# Designing a minibinder against a fungal cofilin

A phenylalanine on a helix of cofilin marks one end of the site considered here. From it, methionine and isoleucine lead along the helix to a run of threonines and an asparagine, and a polar loop lies alongside. The target is the actin-binding protein cofilin from the fungal family Ajellomycetaceae, and the binder is a helical protein of 89 residues. Nothing here has been measured: every structure is computed, and every outcome is inferred from those models.

Target sequence: MNATNDLRFKDLKYIIFKISDDKTQIVVEDSSKDTDYEAFRTKLVEAKDSKGKPAPRYALYDGEFDLGSEGIRKKIIFISWVPSDTPTFSSMIYATTRETLKNALNPHVSIHADDKDELEWKTLKEASVKK

Starting binder sequence: NSSSSLSEEEIRELLRDLLEEMEAIERELEKDPDDEDARMVRGFIRLLKKLIEFEIENGLLTKEVIDYLMSYAKRGYRWYLERKRARQQ

The predicted pose of the binder on its target:
Amino acid sequence: MNATNDLRFKDLKYIIFKISDDKTQIVVEDSSKDTDYEAFRTKLVEAKDSKGKPAPRYALYDGEFDLGSEGIRKKIIFISWVPSDTPTFSSMIYATTRETLKNALNPHVSIHADDKDELEWKTLKEASVKK
Amino acid sequence: NSSSSLSEEEIRELLRDLLEEMEAIERELEKDPDDEDARMVRGFIRLLKKLIEFEIENGLLTKEVIDYLMSYAKRGYRWYLERKRARQQ
């Protein structure tokens, strides 16, 4: 399974992952070619668990940033979304798994967010094109 | 090279310590086998084992990864203990 390659070769714009309800697997929940970042952000931050409560997710996003005279910069962005009101145990599972998933996916940029304001496009741009 | 001061043998010993701690936690949790929180932490330990296997298979196991996983194994057990105490009074 090479989700980063799927992003590059299948023209996917993003992939959203979750940890399975039994806590034993990382599974793909959604993937899309849709370039509307706000639609993606909404899906991510509105993710729910099986009881309808806000829940964490991971994502890969094909970030494309126009730097004017410097051209277009493309970055694979890994996002760890763990809402601030996530129960302690679920937050712990997602924090632990994050490092292994980053190693597997080998993204250019990693963002950990517990508030939807941390996932504004400007924030992604600053993380992706800042040294 | 300061980042390569640990030998493969030293990494294996740290891994053994982690696996032994995880087994000790599992043994304690088995004393309360019907408790939902205990079952959740046992599931988390199974996930940690899968993460360890992935790191080994890909040559990515480092002291930092082992320390990180050890910390979370202990936090998982502590979470269980805190909830058990709260339920008992």

At the start, the binder's second helix lies along the site, with Met40, Val41 and Phe44 gathered around target Phe89, and Leu48, Leu51, Phe54 and Glu55 covering the stretch from target Thr96 to Ala104. Its third helix adds Tyr68, Tyr72 and Trp79. Each variant is made from the working design, the best so far, and compared with it. All substitutions are in the binder.

(1) Tyr68→Phe, in the third helix, is predicted to diminish binding. The ring still rests against target Thr96 and Glu99, but without its hydroxyl it cannot hydrogen-bond to the backbone of Ala95. Keeping a ring here while removing its polar link may be the cost. Tyrosine stays.

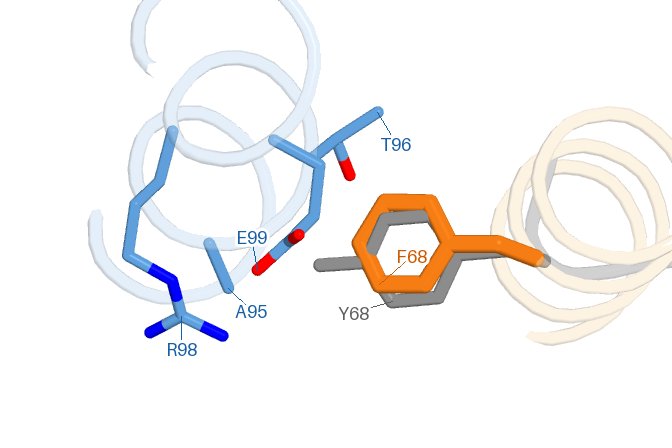
Tyr68→Phe beside target Ala95, Thr96 and Glu99, with the old side chain in gray, the new one in orange and target residues in blue. Here and below, any dashes link polar atoms that lie close in one sampled model; some don't hold up in repeat predictions, and the text doesn't count them.

(2) With Phe44→Asn, the modelled interaction gets much weaker. Phenylalanine at this second-helix position spans target Phe89, Met92, Ile93 and Thr96, the most hydrophobic part of the site. A small polar amide is presumably a poor cover for that surface, and the variant cannot be placed reliably on the target.

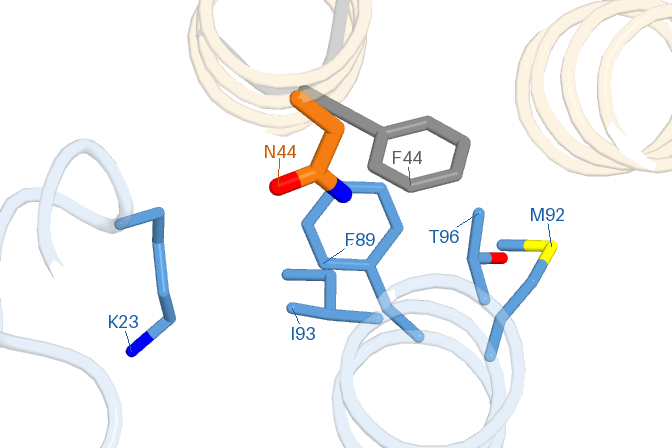
Phe44→Asn, laid onto the earlier design's pose, with target Phe89, Met92, Ile93 and Thr96.

(3) Leu51→Ile and Glu55→Tyr together leave predicted binding essentially unchanged. Leucine lies across target Thr96, Thr97 and Thr100, whereas isoleucine, branched nearer the backbone, reaches only Thr100. One helical turn along, tyrosine keeps glutamate's hydrogen bonds to Thr100 and Asn103 and adds ring contact with Thr100. A loss and a gain may be cancelling, and the pair is not adopted.

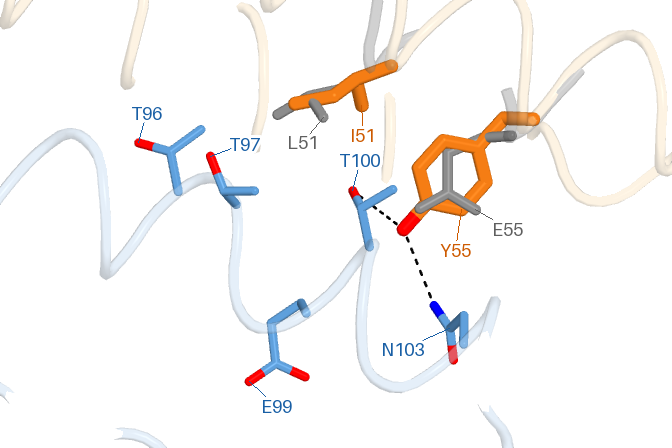
Leu51→Ile and Glu55→Tyr with target Thr96, Thr97, Thr100 and Asn103.

(4) Glu55→Tyr alone is predicted to boost binding. Tyrosine again hydrogen-bonds to target Thr100 and Asn103, and its ring now lies against both. It probably helps by burying more surface while still offering a polar partner. The comparison also suggests that isoleucine at 51 offset this benefit in the previous variant. Tyr55 enters the working design.

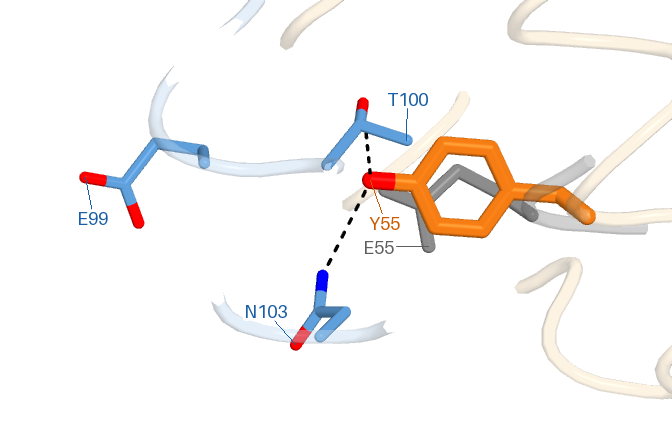
Glu55→Tyr beside target Glu99, Thr100 and Asn103.

(5) The pair Leu47→Ile and Arg75→Ala is computed to be strongly unfavorable. In the working design, Leu47 meets Thr24 in the target's loop, while Arg75, on the third helix, only grazes Met92. The variant has no dependable binding geometry. Such modest contacts do not explain so large a loss, and neither substitution can be singled out.

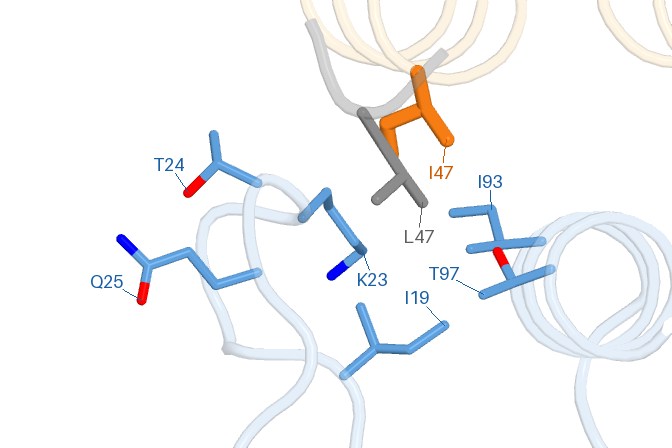
Leu47→Ile near target Ile19, Lys23, Thr24 and Gln25.

(6) For Tyr72→Phe, predicted binding is reduced. This third-helix ring keeps its contacts with target Met92 and Thr96 and even adds Ala95. Farther away, the binder's Tyr55 lets go of target Asn103, while Leu51 and Phe54 gain contacts. The deleted hydroxyl had no hydrogen bond to the target, so the cause is unclear. Tyr72 is retained.

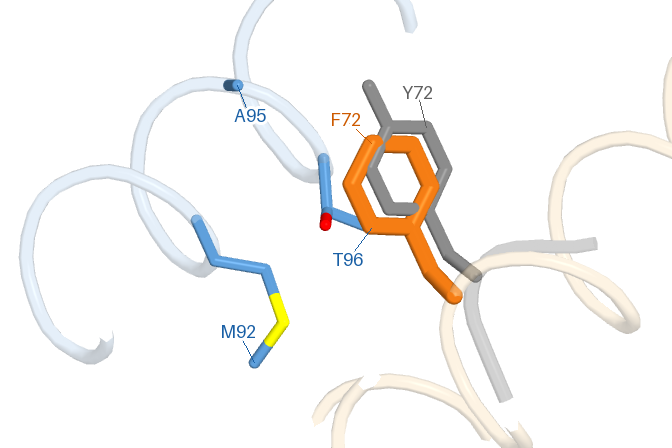
Tyr72→Phe with target Met92, Ala95 and Thr96.

(7) Phe44→Met is predicted to diminish binding sharply, and no well-defined complex emerges. Methionine is hydrophobic, but its thin, flexible chain lacks the flat face that phenylalanine presents to target Phe89, Met92, Ile93 and Thr96. Taken with the asparagine variant, this suggests that the patch needs shape as well as nonpolar character.

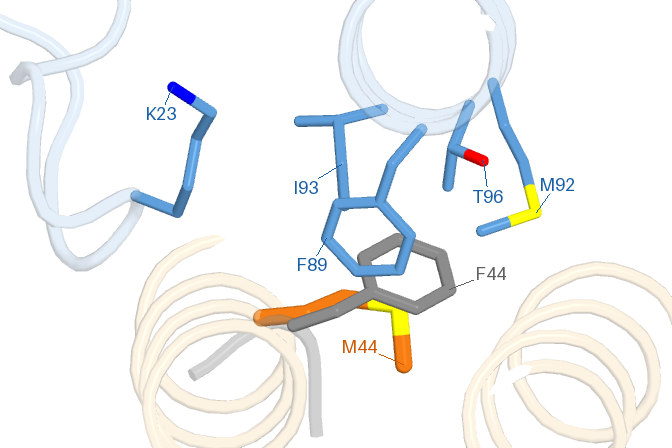
Phe44→Met with target Phe89, Met92, Ile93 and Thr96.

(8) When Met40→Gln is combined with Arg83→Gln, the modelled interaction gets stronger. Gln40 keeps methionine's contact with target Phe89 and also reaches Lys23, and a neutral amide plausibly suits this border between hydrophobic patch and polar loop. Position 83, late in the third helix, makes no lasting target contact in either form, although it sheds a positive charge. The binder's Tyr55 loses target Asn103, which Phe54 now touches. Both substitutions are carried forward, their separate effects unknown.

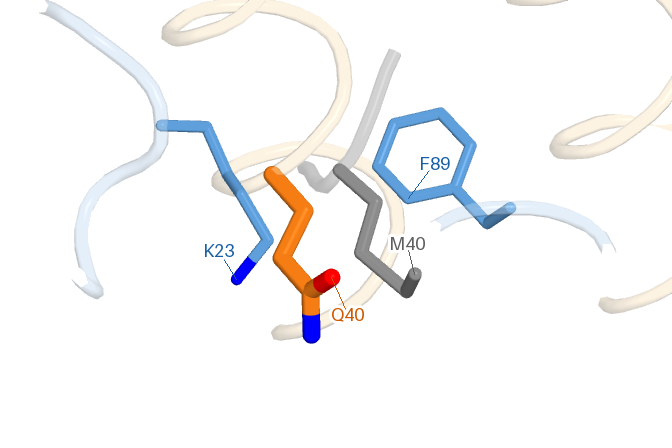
Met40→Gln with target Lys23 and Phe89.

(9) Gly43→Tyr with Leu47→Ser leaves predicted binding greatly reduced. Gly43 sits close to target Asp22, Lys23 and Thr24, and Leu47 by now covers Ile19, Thr24 and Gln25. In the variant the binder shifts: Tyr43 finds no stable partner, Ser47 touches only Lys23, and the binder's Lys50 loses its hydrogen bond to the backbone of target Thr24. Crowding at 43, lost nonpolar bulk at 47, or both could be responsible.

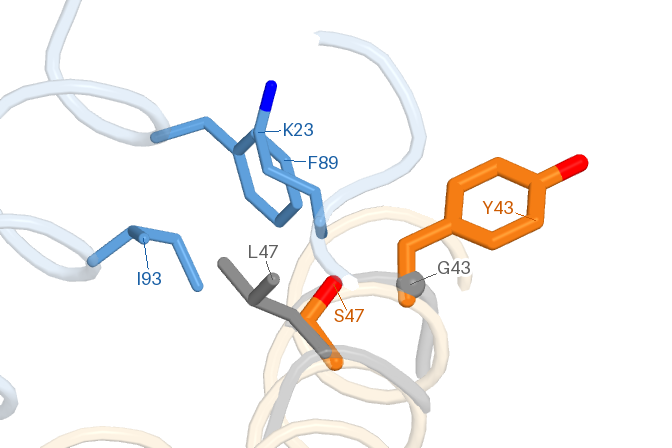
Gly43→Tyr and Leu47→Ser, with the old binder laid onto the new pose, near target Lys23, Phe89 and Ile93.

(10) Tyr72→Phe, now in the design that carries Gln40 and Gln83, is again computed to be unfavorable. Both rings touch target Met92 and Thr96, and the other contacts hold steady. The preference for tyrosine thus appears in two backgrounds without a visible explanation at the interface.

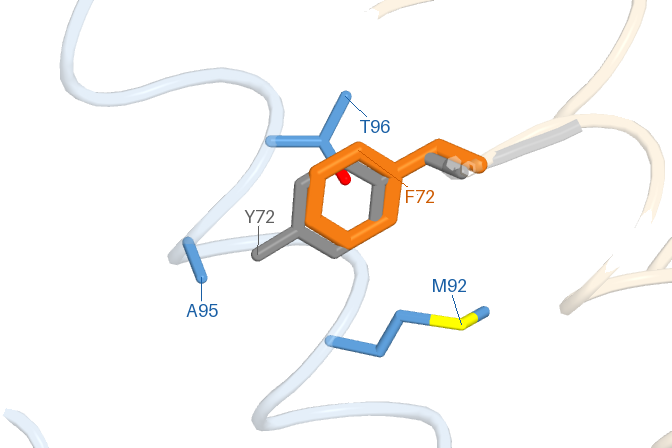
Tyr72→Phe in this background, beside target Met92, Ala95 and Thr96.

(11) The reversion Tyr55→Glu makes the modelled interaction weaker. Glutamate preserves the hydrogen bond to target Thr100 but gives up the ring's close contact with it, and the binder's Gln40, Arg46 and Leu47 each lose a contact with the target's loop. This supports the inference that tyrosine's advantage lies in its ring, so Tyr55 stays.

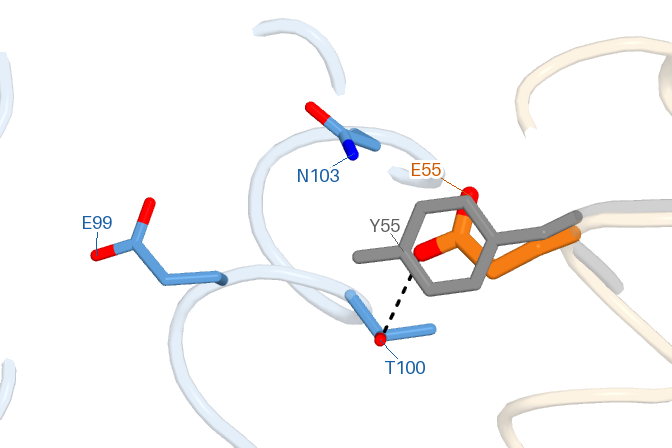
Tyr55→Glu with target Glu99, Thr100 and Asn103.

(12) Phe44→Ile together with Arg75→Tyr is predicted to diminish binding severely. The model no longer settles on an arrangement of the two proteins. Isoleucine probably cannot match phenylalanine's span across target Phe89, Ile93 and Thr96, in keeping with the earlier replacements at 44. A bulky ring in place of arginine's glancing contact with Met92 may also contribute.

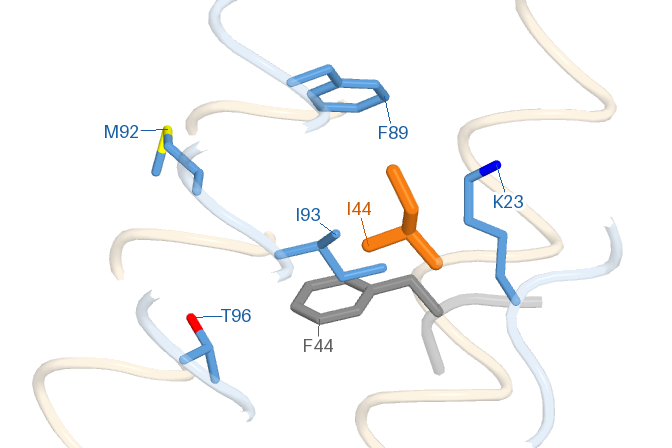
Phe44→Ile with target Phe89, Met92, Ile93 and Thr96.

(13) With Val41→Ala and Leu51→Asp, predicted binding is heavily reduced. Alanine hardly reaches target Phe89, which valine contacted directly. Asp51 gains a hydrogen bond to Thr100 but loses Thr97, and several contacts with the target's loop disappear. The new bond evidently does not compensate for some combination of lost nonpolar contact and a charge placed within the interface.

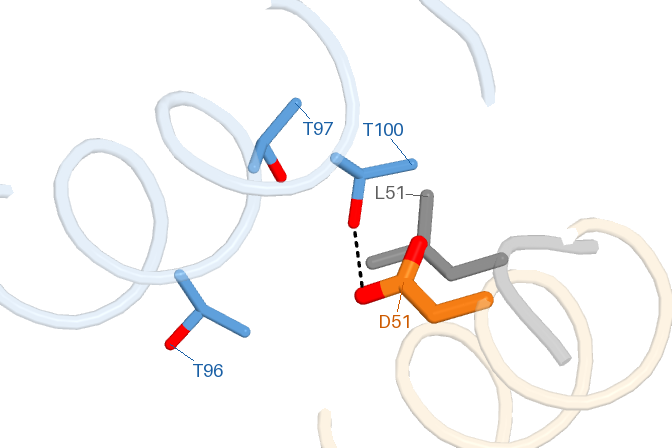
Leu51→Asp with target Thr96, Thr97 and Thr100.

(14) Leu47→Phe plus Arg75→Leu is computed to be unfavorable. The larger residue at 47 trades target Ile19, Thr24 and Gln25 for Lys23 and Ile93, and the binder's Gln40, Arg46 and Lys50 lose their holds on the loop. Leu75 makes fuller contact with Met92, and other contacts form along the target helix. Disturbance of the loop may outweigh these gains, though the pairing leaves the cause open.

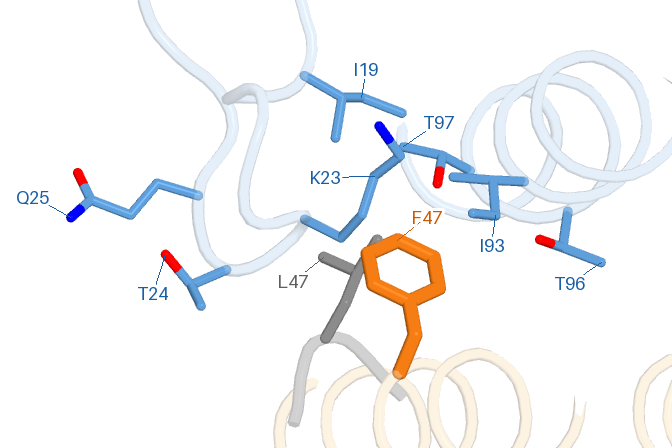
Leu47→Phe among target Ile19, Lys23, Thr24, Gln25 and Ile93.

(15) After Phe44→Arg and Lys50→Arg, the modelled interaction is far weaker, and the binder's position becomes uncertain. The first substitution brings a charge to the hydrophobic patch around target Phe89 and Ile93. The second conserves the charge of a side chain that hydrogen-bonds to the backbone of Thr24. Given the other results at 44, loss of the ring is the likelier cause.

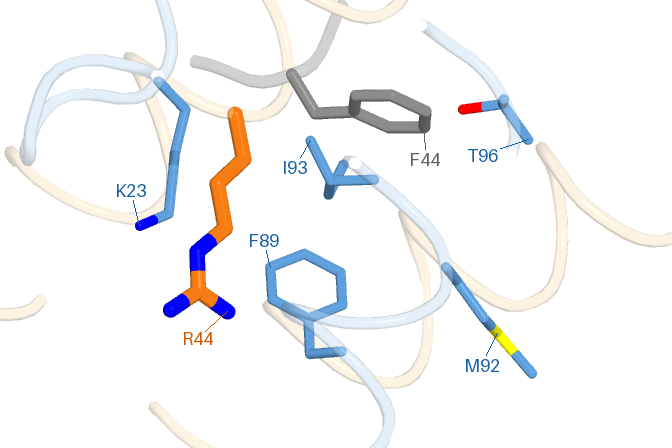
Phe44→Arg with target Phe89, Met92, Ile93 and Thr96.

(16) With Lys50→Arg and Tyr68→Arg, predicted binding is improved. Arg50 keeps the hydrogen bond to the backbone of target Thr24 and adds contact with Gln25, while the binder's Arg75 settles against target Met92. Arg68 gives up tyrosine's hydrogen bonds to the backbone of Ala95 and Thr96 and only brushes Glu99, so those bonds are dispensable in this combination. Attraction to that glutamate might give arginine a compensation that phenylalanine lacked, but the credit cannot be divided. Both arginines join the working design.

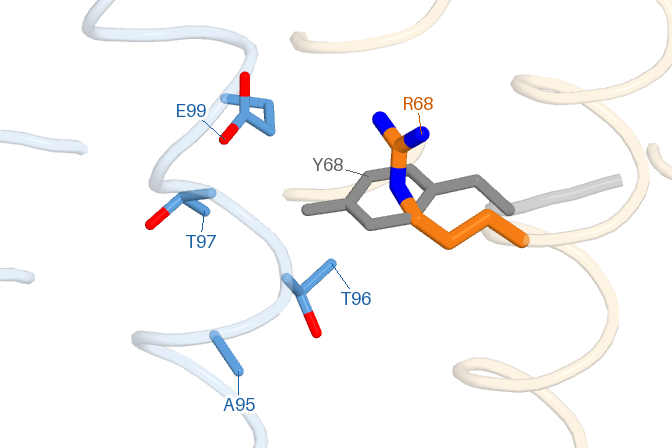
Tyr68→Arg near target Ala95, Thr96 and Glu99.

(17) Arg50→Lys with Leu60→Tyr is predicted to diminish binding substantially. Lysine retains the hydrogen bond to the backbone of target Thr24 but loses Gln25. Position 60, in the loop between the binder's second and third helices, has no persistent target contact with either side chain. The small change in contacts does not account for the size of the loss, which could involve the binder's own fold. Arg50 and Leu60 remain.

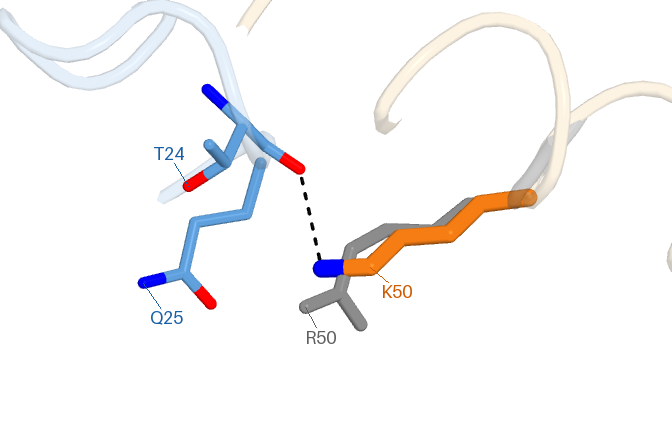
Arg50→Lys with target Thr24 and Gln25.

(18) Gln40→Arg is computed to be highly unfavorable. Glutamine fits against target Lys23 and Phe89, whereas the arginine variant yields no trustworthy complex. With the target's Lys23 and Lys51 both nearby, charge repulsion is a reasonable inference, since this position accommodates neutral methionine and glutamine.

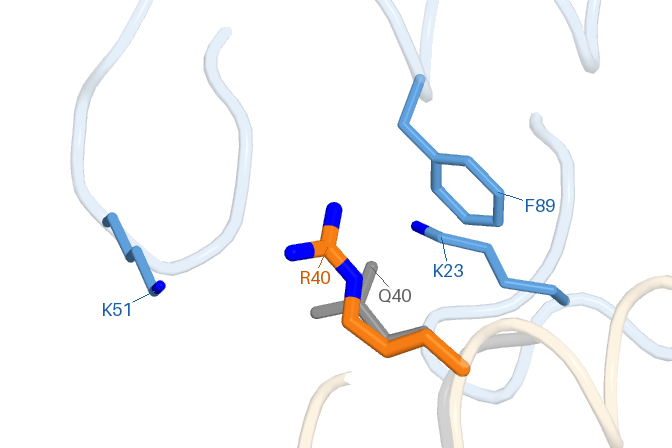
Gln40→Arg with target Lys23, Lys51 and Phe89.

(19) For Tyr72→Phe combined with Arg75→Gln, the modelled interaction gets weaker. Phe72 keeps target Met92 and Thr96 and adds Ala95, while the shorter Gln75 largely withdraws from Met92. The binder's Arg68 gains contact with target Glu99. Because phenylalanine at 72 is unfavorable by itself in earlier models, the effect of Gln75 is uncertain, and neither substitution is kept.

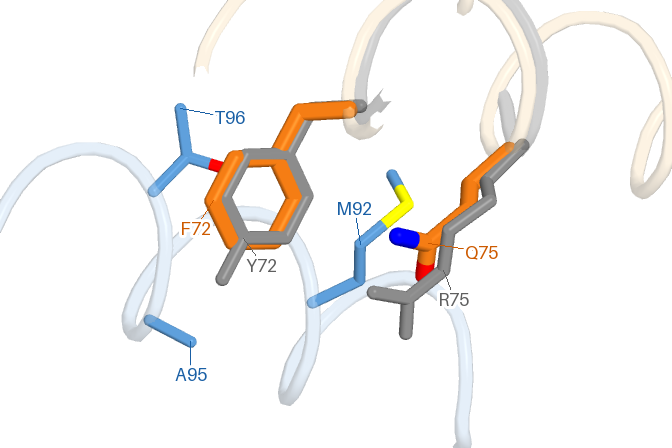
Tyr72→Phe and Arg75→Gln with target Met92, Ala95 and Thr96.

The best design overall is variant 16, which carries Met40→Gln, Lys50→Arg, Glu55→Tyr, Tyr68→Arg and Arg83→Gln. Its predicted binding is greatly improved over the start, and its interface is modelled with confidence.

Final binder sequence: NSSSSLSEEEIRELLRDLLEEMEAIERELEKDPDDEDARQVRGFIRLLKRLIEFYIENGLLTKEVIDRLMSYAKRGYRWYLEQKRARQQ

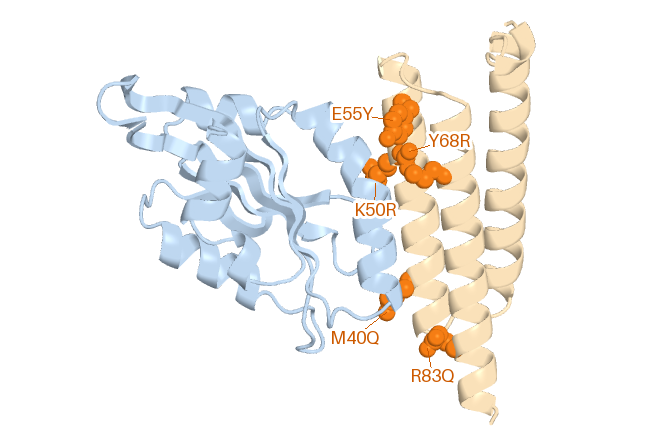
The final complex, with the target in pale blue, the binder in pale orange and the side chains that differ from the start as orange spheres.

The predictions favor a binder that combines an aromatic anchor with contacts along the target's helix and neighboring loop. The anchor is Phe44, set against target Phe89, Met92, Ile93 and Thr96 and supported by Val41 and Trp79. Along the target's threonines, the models prefer leucine at binder position 51 and tyrosine at 55, which offers Thr100 both a ring and a hydrogen bond, with Phe54 beside them. On the third helix, they prefer tyrosine to phenylalanine at 72. Facing the target's loop, the favored set is neutral Gln40, small Gly43, Leu47 and Arg50, which bonds to the backbone of Thr24. The evidence for this set, and for arginine at 68 and 75, comes mostly from paired substitutions.

The predictions argue most clearly against replacing the ring at 44 or placing a positive charge at 40, near the target's lysines. More tentatively, they disfavor bulk at 43, reshaping Leu47, and branching near the backbone or negative charge at 51. What they favor is close-fitting nonpolar contact at the center of the site, with polar groups at its edges.